Tuning a minibinder against a DUF7480 domain-containing protein

The binder covers a patch of beta strands and their flanking loops on a DUF7480 domain-containing protein from Enterobacterales. This surface mixes aromatic and aliphatic side chains with polar and charged ones, and it takes in both ends of the target chain.

Target sequence: MRPDETAYVSKKGEKICFTIPEAEDYQPVYIAINPRGRPPGEQTFTQYPPLRVDNGWLCIPPSFYPFPDSSSVPFIVETILHSSATNKPARTFVAGVGLSNGRVYAVPLTNKEITR

The starting design is a helical minibinder of 69 residues: RSELEEVAEEAKRQGAEAMRLFVELVLDLRAAAGNAEGRRRIHREYLEESSLDPRIVNRVFEAIEEELQ

All structures and outcomes here come from computation, not experiment. The binder's second helix makes most of the contacts, with help from the first and third. Each mutant is built on, and compared with, the best design so far, called the template.

Should A31E be adopted, the target is predicted to be held much more weakly. Binder Ala31, in the second helix, only grazes the target loop of Asn87, Lys88 and Pro89, while glutamate rests against Asn87. Farther off, binder Arg20 gains a salt bridge to target Asp4 and stops packing against target Arg116, so the cost may not be purely local.

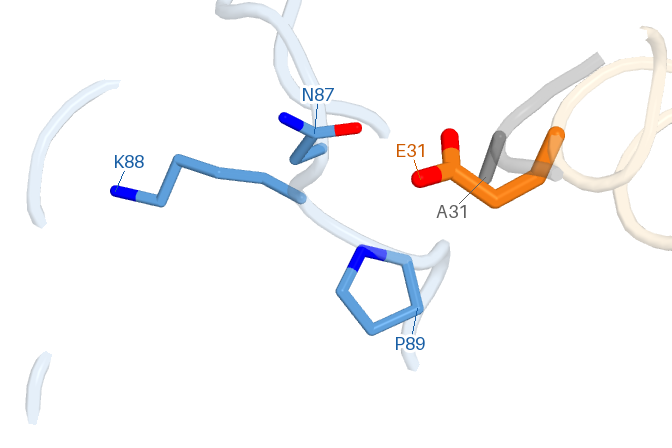
A31E beside target Asn87, Lys88 and Pro89, with the old side chain gray, the new one orange and target residues blue. Here and below, any dashes link polar atoms that lie close in one sampled model; the text follows the consensus of the predictions, so the two can differ.

Checked in silico, A31K looks like a downgrade. Lysine reaches farther than alanine and hydrogen bonds to the backbone of target Ser83, Ala85 and Lys88, and binder Arg20 again pairs with target Asp4. The new bonds may not repay the cost of pulling a charged, flexible side chain out of water.

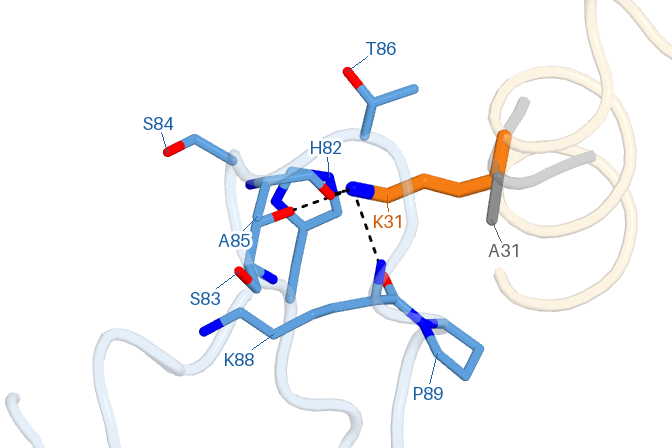
A31K beside target His82 through Thr86, Lys88 and Pro89.

In simulations of the complex, the K12A+A16Y+L27A+A31F mutant binds far less favorably than the template. It has no reliable pose, so only the old contacts offer clues. Binder Lys12, in the first helix, touches target Phe45 and Gln47, Ala16 fits against target Gln43 and Phe45, and Leu27 covers target His82 and Ala90. Trimming long side chains while enlarging small ones plausibly spoils the fit.

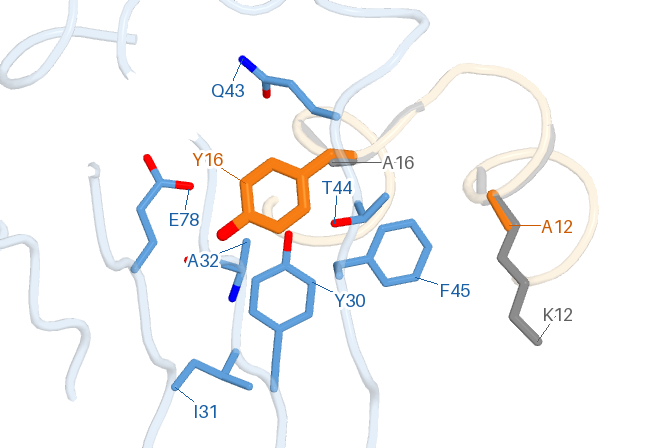
A16Y and K12A laid onto the template's pose, near target Tyr30, Gln43 and Phe45.

The computed outcome of L27E+E45K is a greatly destabilized complex, with no trustworthy placement of the binder. A charge replaces the leucine that lies on target His82 and Ala90. In the binder's third helix, Glu45 hydrogen bonds to the backbone of target Met1, a role that oppositely charged lysine may not fill. Either edit could be responsible.

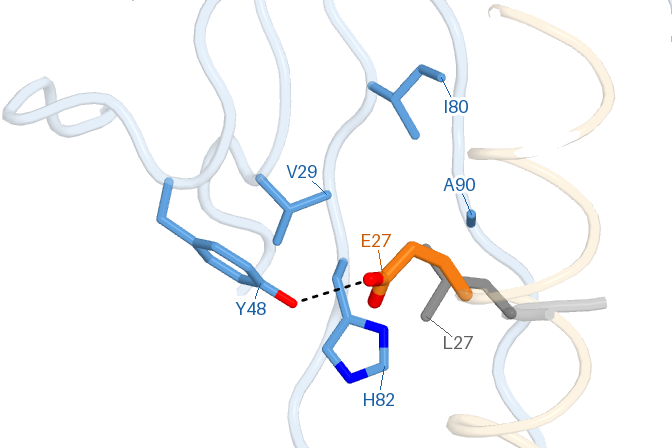
L27E near target Ile80, His82 and Ala90.

The binder is next altered by M19Y, and its predicted grip loosens. Like the methionine, this second-helix tyrosine lies against target Tyr30, Phe45 and Gln47, and it adds a hydrogen bond to Gln47. The contacts do not explain the loss.

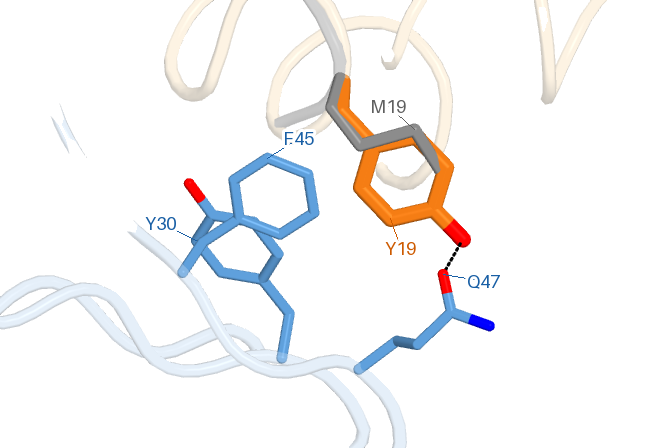
M19Y beside target Tyr30, Phe45 and Gln47.

The modelled effect of V23T on binding is an improvement. Valine and threonine both meet target Ile80 from the middle of the second helix. Threonine keeps the branched shape but swaps a methyl for a hydroxyl, which may suit a partly polar setting, although no new bond to the target appears. V23T joins the template.

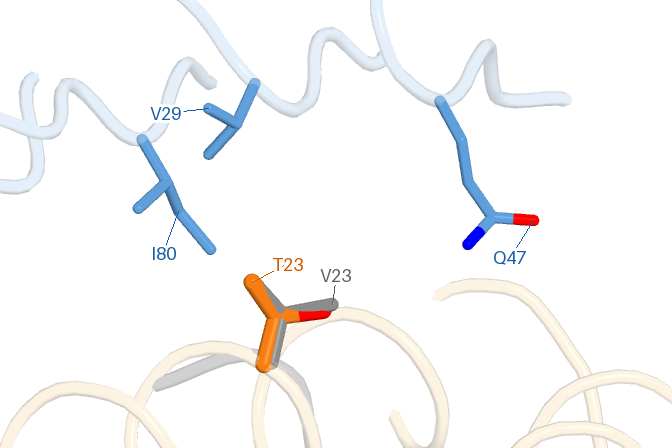
V23T near target Val29, Gln47 and Ile80.

Should K12H+M19I+Y46S+S50V be adopted, the expected hold on the target is far weaker, and no dependable pose emerges. In the template, binder Lys12 and Met19 share target Phe45, while Tyr46 in the third helix and Ser50 in the following loop rest on target Met1. Two patches change at once, so the cause cannot be narrowed down.

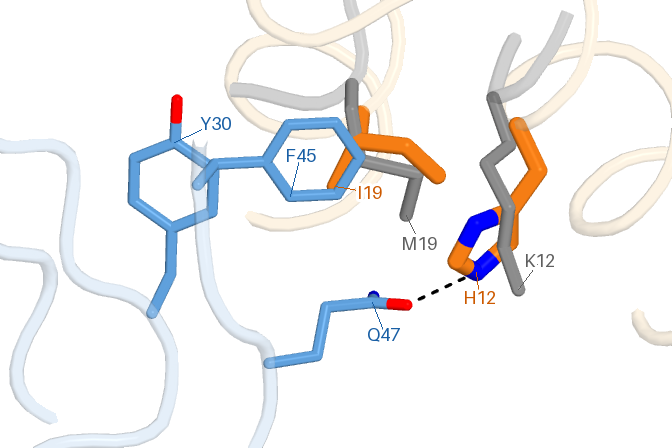
M19I and K12H near target Tyr30, Phe45 and Gln47.

Checked in silico on the template that now carries Thr23, A31E looks like a downgrade. Binder Ala31 here already touches target Asn87 and Pro89. Glutamate adds packing on target Lys88 and hydrogen bonds to the backbone of Asn87 and Lys88, but binder Glu49 loses its bond to the backbone of target Met1. A local gain may be outweighed elsewhere.

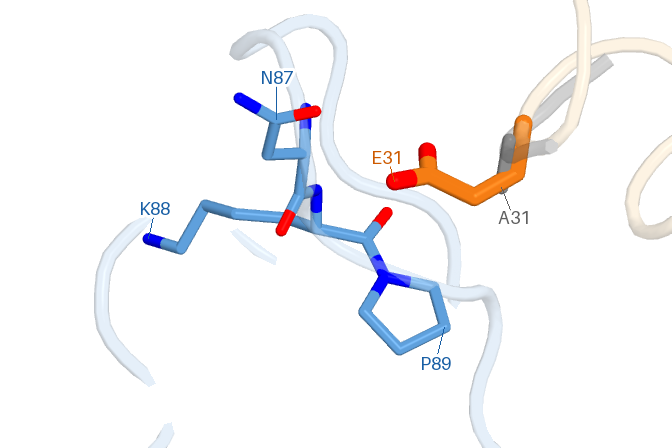
A31E beside target Asn87, Lys88 and Pro89.

In simulations, the Y46M+V57A mutant binds far more favorably than the template. Methionine lies on target Met1 as tyrosine did, and binder position 57, in the fourth helix, makes no lasting target contact with either side chain. Binder Glu24 loses an unfavorable approach to the like charge of target Asp4, along with its packing on target Ile80 and hydrogen bond to Thr92. Relief of that repulsion may help, but neither edit can be credited alone. Both enter the template.

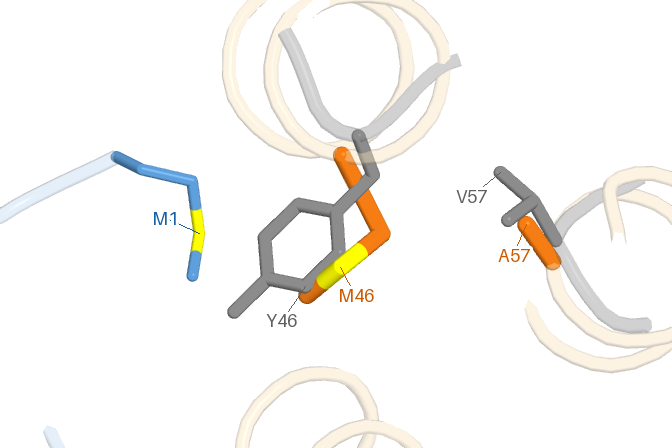
Y46M+V57A shown with target Met1.

The predicted outcome of R20E+D28G is a strongly destabilized complex whose geometry is uncertain. Both edits remove salt bridges from the second helix, where binder Arg20 pairs with target Glu78 and binder Asp28 with target Arg2. Glutamate would probably repel Glu78, and glycine tends to weaken helices.

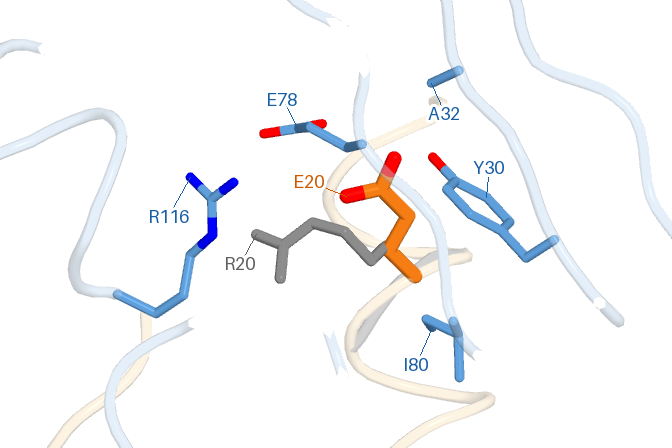
R20E laid onto the template's pose, near target Tyr30, Glu78, Ile80 and Arg116.

The binder is altered by M19F+E24L+A31E+M46Y, and its modelled grip tightens. Phe19 keeps methionine's contacts with target Tyr30, Phe45 and Gln47. Leu24, in the second helix, lies on target Ile80 and Thr92, where glutamate touched Met1 and Thr92, plausibly a better hydrophobic match. Glu31 hydrogen bonds to the backbone of target Asn87 and Lys88, and the restored Tyr46 rests on target Met1.

Elsewhere, binder Glu17 gains a salt bridge to target Arg116 and binder Ser50 meets target Met1, while binder Asp28 loses a bond to the backbone of target Ala90. All four edits pass into the template, though their shares are unknown and A31E was unfavorable alone.

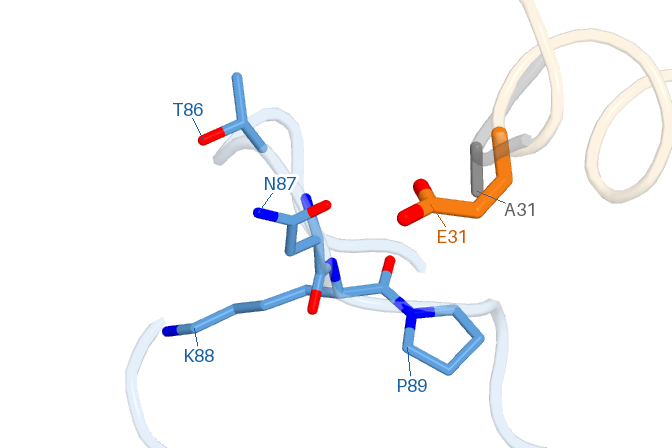
A31E beside target Thr86, Asn87, Lys88 and Pro89.

The computed effect of A16P+E17R+E31D+Y46F on binding is a large reduction. Binder Pro16 and Phe46 keep their predecessors' contacts. Arg17, early in the second helix, trades the salt bridge with target Arg116 for bonds to the backbone of target Lys112 and Thr115. The shorter Asp31 leaves the target's Asn87 loop for His82. These losses may matter, as may binder Leu24 parting from target Ile80.

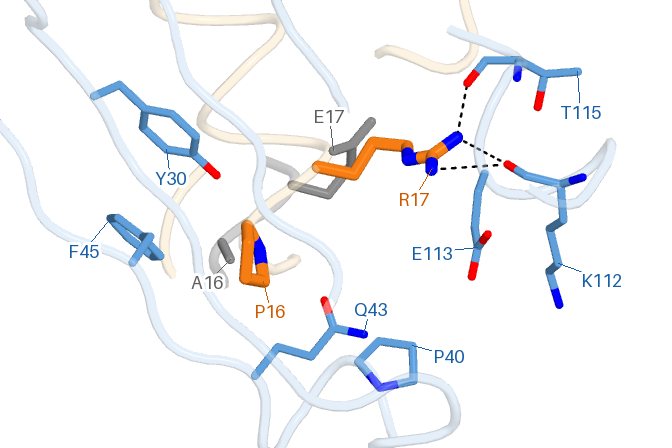
A16P and E17R near target Tyr30, Gln43, Phe45, Lys112 and Thr115.

Should L24R be adopted, the target is predicted to be held far more weakly. Arginine still touches target Ile80 but gives up Thr92, and target Arg116 loses its salt bridge with binder Glu17 and its packing with binder Arg20. Another positive charge may be unwelcome in a neighborhood already rich in arginine.

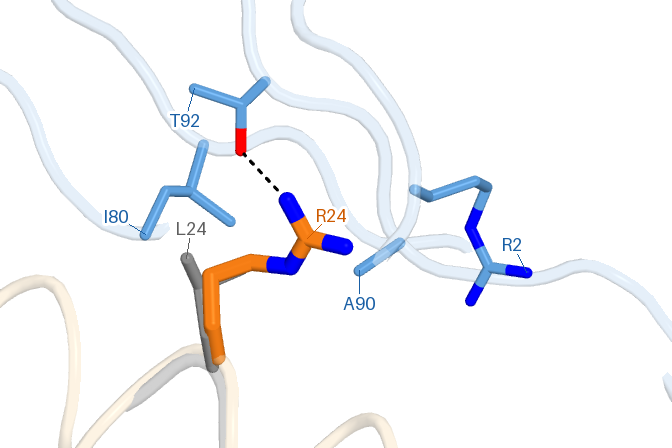
L24R near target Arg2, Ile80, Ala90 and Thr92.

Checked in silico, G15L+F19I+R20A+E31Q looks like a severe downgrade, and the binder finds no convincing position. Its Gly15, in the loop before the second helix, only brushes target Phe45, and leucine may strain that turn. The other edits remove a ring and a long side chain from target Tyr30 and neutralize the glutamate facing target Lys88. Their effects cannot be separated.

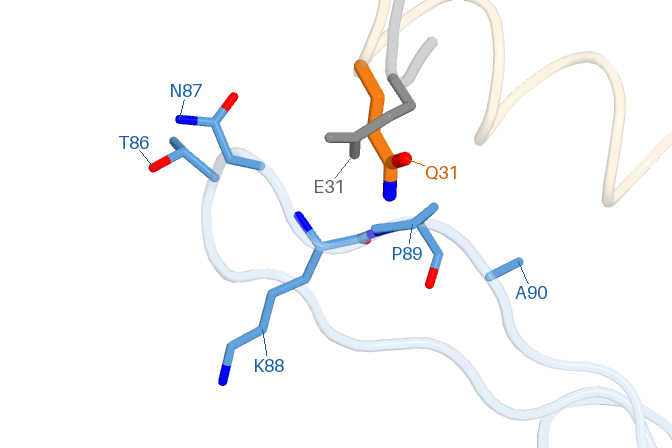
E31Q laid onto the template's pose, beside target Thr86 through Ala90.

In simulations, the A16P+G38A mutant binds much less favorably than the template. Pro16 keeps alanine's backbone hydrogen bond to target Tyr30 and its packing on Gln43 and Phe45, and adds Thr44. Binder position 38, in the third helix, has no steady partner on the target either way. The contacts leave the loss unexplained, though either edit could restrict the binder's backbone.

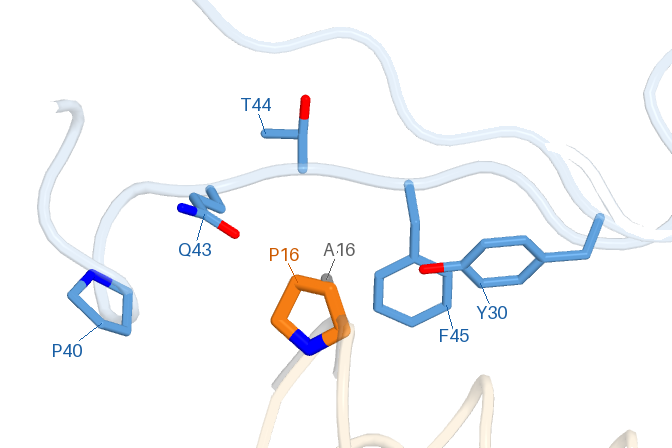
A16P near target Tyr30, Pro40, Gln43, Thr44 and Phe45.

The predicted outcome of R1M+T23V+E31A+H43Y is a less stable complex. Binder positions 1, at the chain's start, and 43, in the third helix, make no persistent target contact, and Val23 meets target Ile80 as threonine did. Ala31 gives up glutamate's hydrogen bonds and merely skims target Asn87 and Lys88. That is the most visible change, but undoing the favorable V23T could also account for the result.

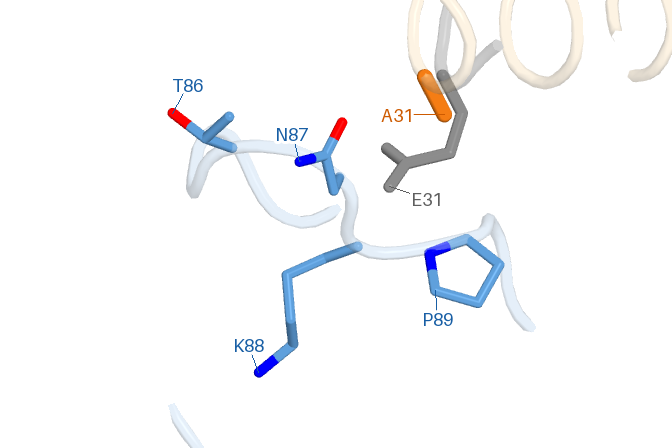
E31A beside target Thr86, Asn87, Lys88 and Pro89.

The best design overall carries M19F+V23T+E24L+A31E+V57A and is predicted, with a confidently modelled interface, to bind far better than the start: RSELEEVAEEAKRQGAEAFRLFTLLVLDLREAAGNAEGRRRIHREYLEESSLDPRIANRVFEAIEEELQ

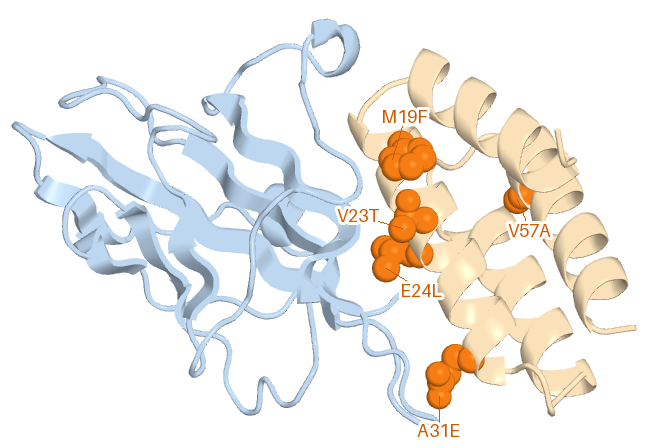
The whole final complex, with the target pale blue, the binder pale orange and side chains that differ from the start as orange spheres.

Against this target, the predictions favor a second helix that lays uncharged side chains across the central patch. Binder Phe19 sits on target Tyr30, Phe45 and Gln47, binder Thr23 and Leu24 on target Ile80, and binder Leu27 on target His82 and Ala90. Of the retained edits, only V23T is shown to help by itself.

Around that center, the favored binder keeps Lys12 and a small Ala16 by target Phe45, and Arg20 across target Tyr30 and Ile80. Its acidic Glu17 and Asp28 pair with target Arg116 and Arg2, while its third helix meets target Met1 with either tyrosine or methionine at position 46. Glutamate at binder position 31 can reach the backbone of the target's Asn87 loop, but it fares well only alongside other edits.

The predictions argue directly against tyrosine at binder position 19, arginine at 24 and lysine at 31. From combined edits, and so less certainly, they also disfavor proline at 16, isoleucine at 19, and replacing Lys12, Arg20 or Leu27. An added hydrogen bond does not by itself signal tighter predicted binding on this surface.